# Changing a minibinder against a Salmonella enterica membrane protein

The target is a membrane protein from Salmonella enterica, possibly a single domain of it.

Target sequence: MVDYGTIRLATLSATDVNQLGTKDVSLSISCPSATKAAWTITDDRADTHPGASVISIANGDMTNSIVSDTTMSYGVGKTTEGVKIGAFSIYTDTANVTADGVKSDAISGTVDSPVWQKSSTGIIKNGNMEMFTVATKGTTEPVPYTLAIFPLKTSLAIQNTATLAITDDTDLDGQATITLKYL

Starting binder sequence: MTEEEFEKLKKEVEEARKKLLERIREERGEEALKELMKELEKYPYTVEILAPPPSEDKNELKFPVRGLY

Structure prediction before any mutation:
Amino acid sequence: MVDYGTIRLATLSATDVNQLGTKDVSLSISCPSATKAAWTITDDRADTHPGASVISIANGDMTNSIVSDTTMSYGVGKTTEGVKIGAFSIYTDTANVTADGVKSDAISGTVDSPVWQKSSTGIIKNGNMEMFTVATKGTTEPVPYTLAIFPLKTSLAIQNTATLAITDDTDLDGQATITLKYL
Amino acid sequence: MTEEEFEKLKKEVEEARKKLLERIREERGEEALKELMKELEKYPYTVEILAPPPSEDKNELKFPVRGLY
């Protein structure tokens, strides 16, 4: 679970989208024997995304600095009055991906007929559109592994406080489902 | 997947991880192993997927993101 903790109202803008920063999370895939595997992801809160014209996410120090596309971001729930709160992005720190302890390239391909490409931005598209895995540096062929590590960042943005109009404690309720695919 | 099958998977993955770490130590040295362990421990949030043998079962993981406004 990635936890943004308590978000204090006094620190938030009443007029601008609030950028709440990044959290670092490590995704590991552990296999009982060398296995060629990829993963895909869906947004379990997609119906709570405010929409690309409403929310944009600053990805901090990543190469894809602003994200608004709903295929690249994830909803975080609604207020009790039904106002859609915000969204987060997920992106891989592509310089630090490993397979079996060896620095490797993060690669992606479409779920149905993958043509594997190096993941230059690291952005993680939802909707089971892409599969993500690892390749030996300088190649695009998925490699088998017993342990793959994907260093991830989440970046969160929420709407301005005038729009949110929250008067009581409100939980952010984001969730994605990661699915393992065998190649 | 039954709970017994899951516990077996956990043990098999644990053994495979242990063998991998020993291989890293033997081939790349103790310092390379320490660097890998240091990298693994620096993340405040971790999500681990245990990959079962290819099957229709339990290959999904929930990734929750929370906060209190």

All structures and binding outcomes here are computed predictions, and none comes from an assay.

## Step 1: I49L

Problem: The template, meaning the best design so far, is initially the starting binder. What does I49L do in its first strand?

Solution: The change is predicted to be neutral, so the template stays. Isoleucine touches target L27, I29 and I178, whereas leucine leans on L180 instead. Both keep backbone hydrogen bonds to target S28 and S30, which suggests some freedom in how this hydrophobic patch is covered.

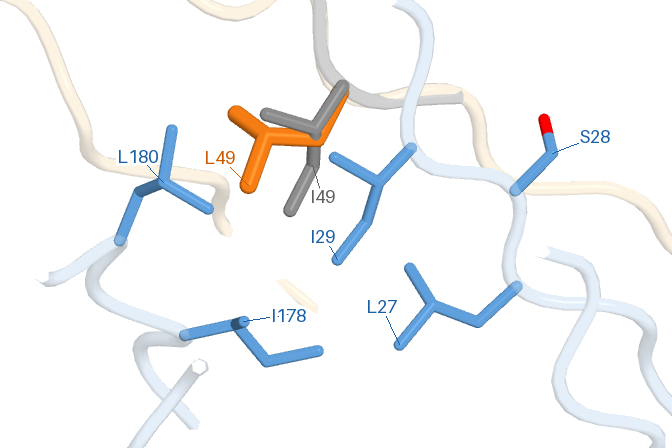
I49L near target L27, I29, I178 and L180, with the old side chain gray, the new one orange and target residues blue. Only one of the repeated predictions is pictured each time, with dashes for its possible hydrogen bonds; a bond that most other predictions lack is treated as absent in the text.

## Step 2: L61V

Problem: How does L61V fare in the binder's second strand?

Solution: The calculation favors it, and V61 enters the template. Either residue pairs through its backbone with target I178, while binder I49 loses touch with I178 after the change. The contacts do not explain the gain, although valine generally suits strands.

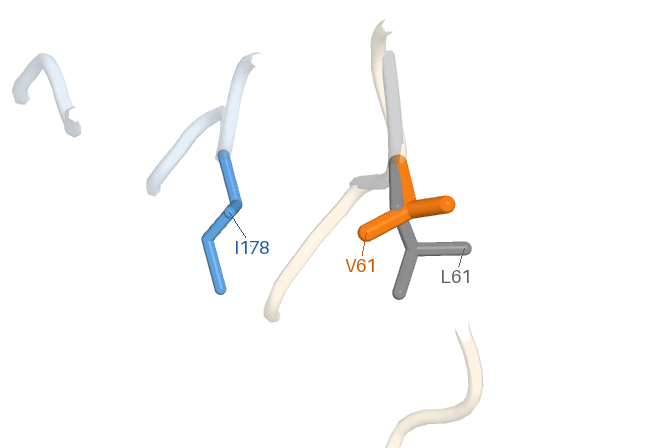
L61V beside target I178.

## Step 3: L68Y

Problem: What follows from L68Y, near the end of the binder's second strand?

Solution: It is predicted to be tolerated, with no gain, and is not kept. The backbone bonds to target G5 and I7 persist, while the side chain trades target D169 for G5 and D171. Strand pairing may matter more here than the side chain.

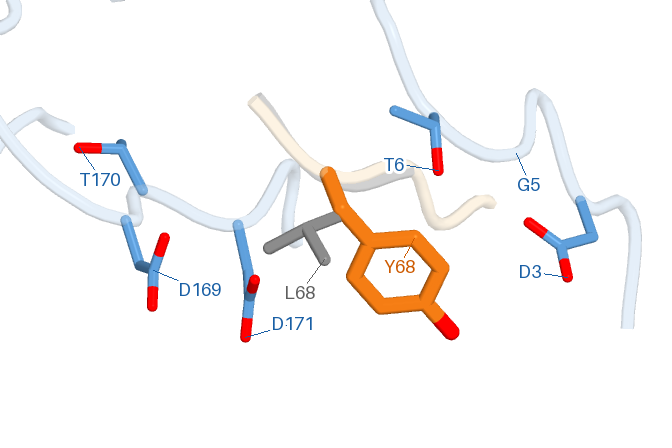
L68Y with target G5, D169 and D171.

## Step 4: A51H+P52R+P64E

Problem: What does A51H+P52R+P64E do to the loop between the binder's strands and to its second strand?

Solution: The set is predicted to be harmless but no better, leaving the template unchanged. H51 retains alanine's contacts with target S30 and C31, reaches L180 and hydrogen bonds to Y182. Binder position 52 shifts from grazing target Y182 to meeting P32, and E64 keeps proline's contacts with target M1 and V2. Extra contacts need not improve predicted binding.

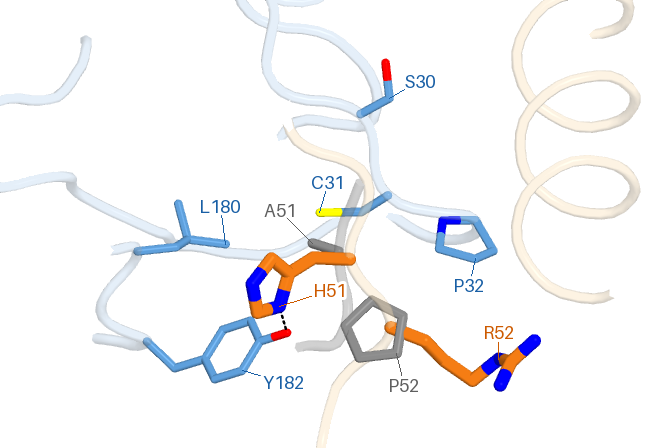
A51H+P52R with target S30, C31, P32, L180 and Y182.

## Step 5: L36N

Problem: How does the binder's second helix respond to L36N?

Solution: The change is predicted to be severely damaging and is dropped. Leucine rests against target G101, but asparagine finds no lasting partner on the target. A nonpolar side chain probably helps seat this helix, and a short polar amide is a poor substitute.

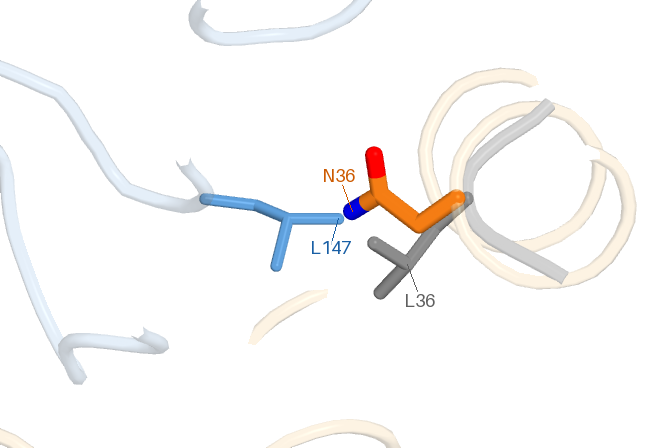
L36N near target L147, with the old binder laid onto the new pose.

## Step 6: A51G

Problem: What happens with A51G, just after the binder's first strand?

Solution: The calculation disfavors it, so alanine stays. Glycine preserves the backbone bond to target S30 but loses the contact with C31, and binder I49 shifts from target I29 to I178. The missing methyl group and a more flexible backbone may both contribute.

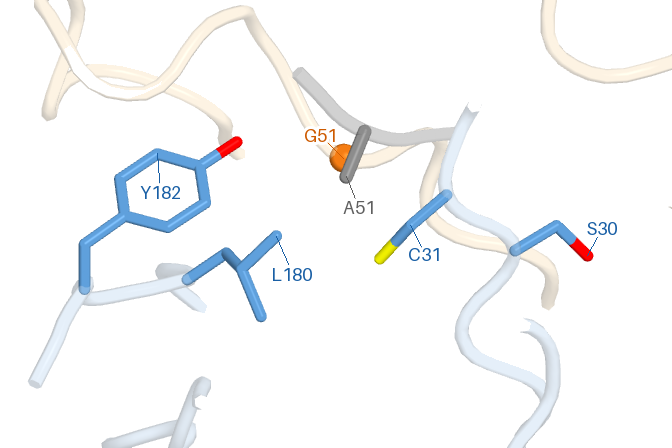
A51G near target S30, C31, L180 and Y182.

## Step 7: Y43N+P64K+L68F

Problem: How does Y43N+P64K+L68F fare, in the loop before the binder's first strand and in its second strand?

Solution: The predicted effect is neutral, and the template stands. N43 keeps tyrosine's contacts with target D24, V25 and S26 but loses P151. K64 adds target Q175, and F68 keeps leucine's partners. Binder R66 loses both a salt bridge to target D173 and an unfavorable approach to target R45, so gains and losses may cancel.

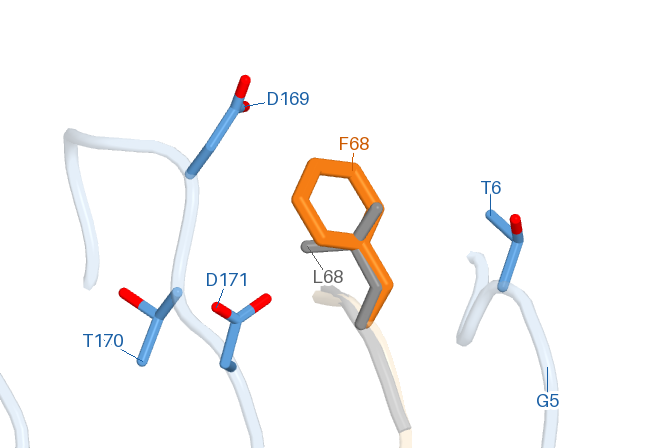
L68F near target G5, T6, D169 and D171.

## Step 8: E48S+I49V+E60Q

Problem: What does E48S+I49V+E60Q do across the binder's two strands?

Solution: This combination is predicted to destabilize the complex and is set aside. Binder position 48 moves its hydrogen bond from target S30 to S28, and Q60 adds one to target T179. The smaller V49 keeps target I29 but gives up L27 and L180. Thinner hydrophobic cover is a plausible cause, though no change is isolated.

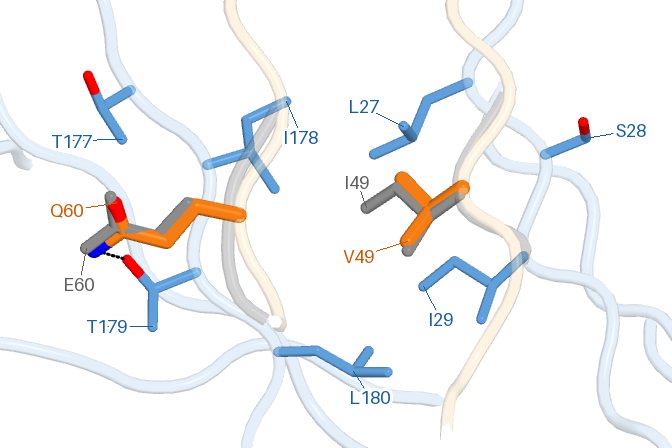
I49V+E60Q with target L27, I29, T177, T179 and L180.

## Step 9: P53W

Problem: What is the effect of P53W in the loop between the binder's strands?

Solution: It is predicted to be deleterious, and proline remains. Proline only brushes target Y182, while tryptophan lies against target P32. That new contact does not account for the decline, which may reflect the loss of proline's restraint on the loop.

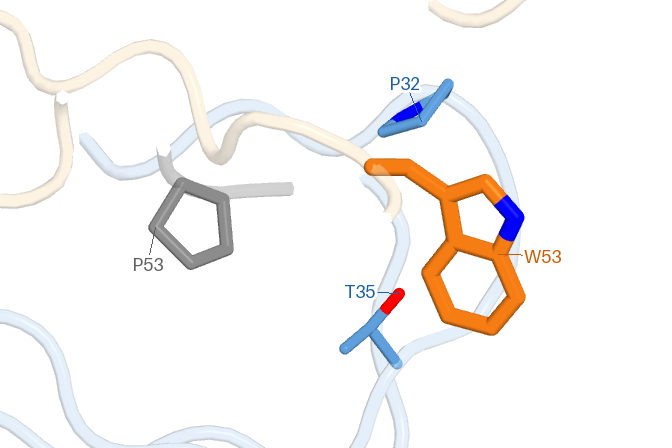
P53W near target P32 and T35, with the old binder laid onto the new pose.

## Step 10: V61H

Problem: How does V61H compare with the template in the binder's second strand?

Solution: Histidine is predicted to be tolerated without benefit, so valine stays. The backbone pairing with target I178 survives. Elsewhere, binder I49 regains target I178 and binder R28 bonds to the backbone of target D100, while binder Y45 loses target M1. Since histidine matches valine, neither small size nor branching alone seems to explain step 2.

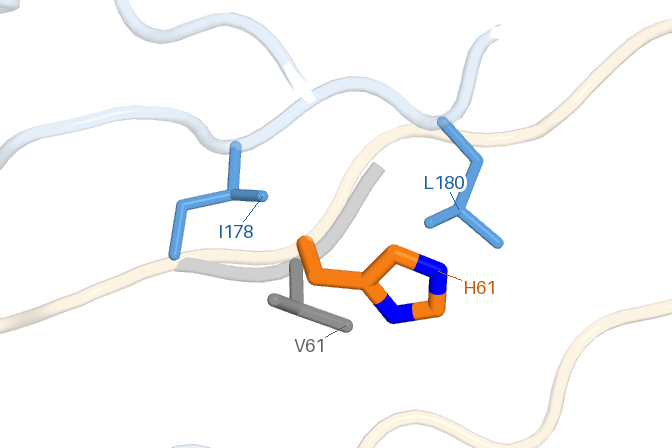
V61H beside target I178 and L180.

## Step 11: A51Y+P52W+V65I

Problem: What comes of A51Y+P52W+V65I, in the binder's interstrand loop and second strand?

Solution: The set is predicted to be strongly harmful and is discarded. Y51 adds target P32 and Y182 to alanine's partners, and W52 bonds through its backbone to Y182, which proline merely skimmed. I65 keeps target Y4, F88 and the backbone bond to G174, and also reaches V2 and T154. The contacts leave the loss unexplained, though added bulk could strain the loop or the packing around binder position 65.

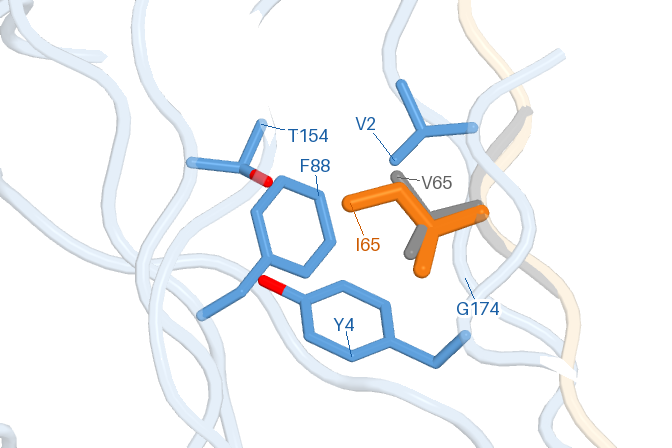
V65I among target V2, Y4, F88, T154 and G174.

## Step 12: N59K

Problem: What does N59K do at the beginning of the binder's second strand?

Solution: Lysine is predicted to be beneficial and joins V61 in the template. Like asparagine, it lies against target L180 and pairs with its backbone, while binder I49 loses its contact with L180. No new salt bridge appears, and the contacts offer no clear reason for the improvement.

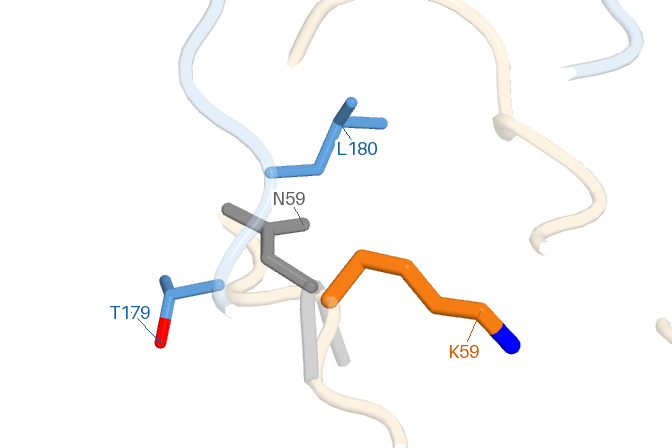
N59K beside target T179 and L180.

## Step 13: R17T+A51W+R66L

Problem: How does R17T+A51W+R66L fare, spanning the binder's first helix, interstrand loop and second strand?

Solution: The calculation strongly disfavors it, and the template is retained. T17 loses arginine's hydrogen bond to target S30, while L66 keeps the contacts with target M1, V2 and Y4. W51 spreads beyond target C31 to T35, A37, L180, K181 and Y182. The lost bond or the bulky ring could be responsible, but their effects cannot be separated.

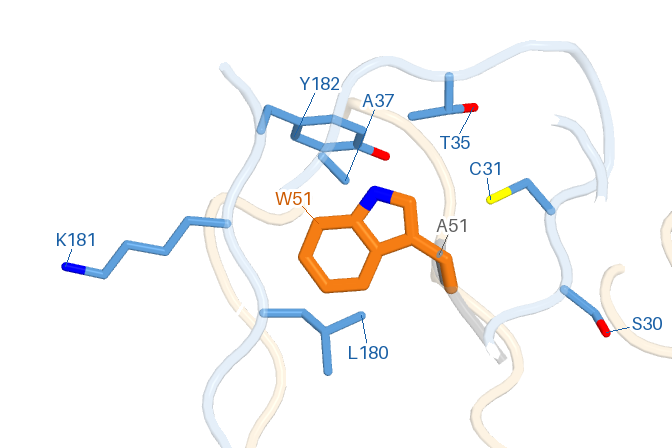
A51W among target C31, T35, A37, L180, K181 and Y182.

## Step 14: E48S+P53L+V61I

Problem: What does E48S+P53L+V61I do to the binder's strands and the loop joining them?

Solution: The trio is predicted to be damaging and is not adopted. S48 only skims target S28, where glutamate skimmed S30 as well. L53 meets target P32 as proline does in this template, and I61 keeps only the backbone pairing with target I178, losing valine's side-chain contact. Binder L9 and V13 lose contacts along target S30 to P32, hinting that the first helix shifts. E48S and replacement of P53 each appeared in an earlier decline, but neither is isolated here.

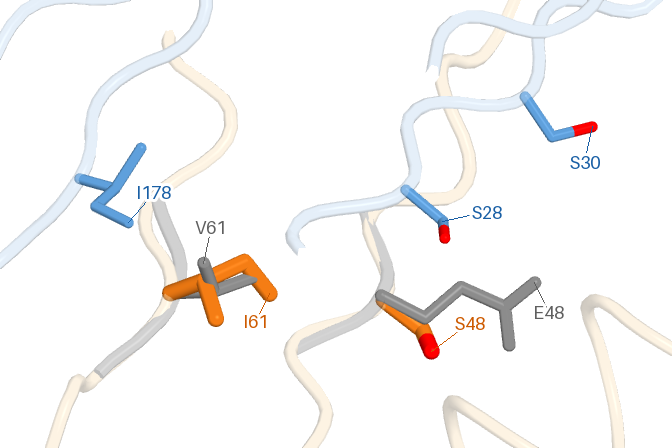
V61I+E48S with target S28, S30 and I178.

## Step 15: L21F+L36F+Y69L

Problem: What follows from L21F+L36F+Y69L, in the binder's two helices and its last residue?

Solution: Together they are predicted to be advantageous, and all enter the template. Binder position 21 has no persistent target contact before or after. F36 keeps target G101 and adds L147, consistent with the nonpolar preference suggested by step 5. L69 gains target I7 and keeps L9, I158 and I166, while losing L12, L164 and the side-chain contact with T170. Better hydrophobic fit is plausible, but no single change can take the credit.

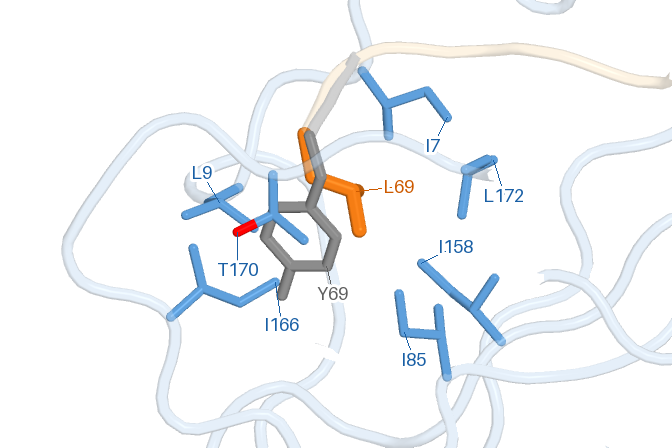
Y69L among target I7, L9, I158, I166 and T170.

## What the target wants from a binder

The best design carries L21F+L36F+N59K+L61V+Y69L. It is predicted to bind far better than the starting binder, and its modelled interface is confident.

Final binder sequence: MTEEEFEKLKKEVEEARKKLFERIREERGEEALKEFMKELEKYPYTVEILAPPPSEDKKEVKFPVRGLL

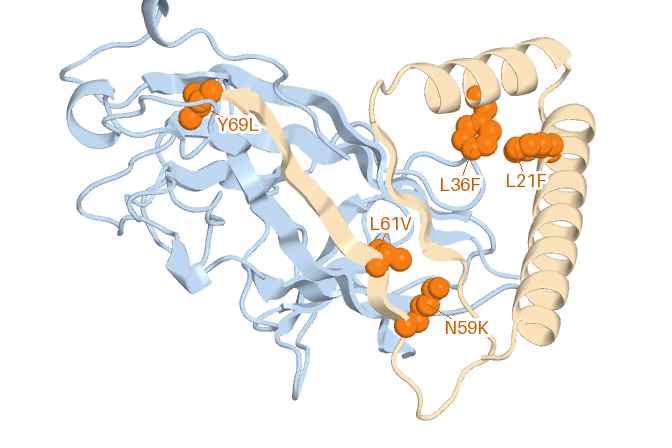
The final complex, with the target pale blue, the binder pale orange and side chains that differ from the start as orange spheres.

The predictions favor a binder that pairs strands with the target. Its first strand bonds to target S26, S28 and S30, and its second runs between target V2 to I7 and T170 to L180. Binder I49, F63, V65 and L69 supply hydrophobic side chains, with leucine also tolerated at 49. Binder F63 and Y45 persist as aromatic contacts and K62 as a salt bridge to target D44, though none was varied.

On the binder's helices, the predictions favor leucine or phenylalanine at 36, near target G101 and L147, and the best design keeps R17 bonded to target S30. They also favor lysine at binder position 59 and valine or histidine at 61, while 64 and 68 appear permissive.

The calculations argue against asparagine at binder position 36, glycine at 51 and tryptophan at 53. Tyrosine or tryptophan at 51 and serine at 48 also deserve caution, although they were tested only alongside other changes.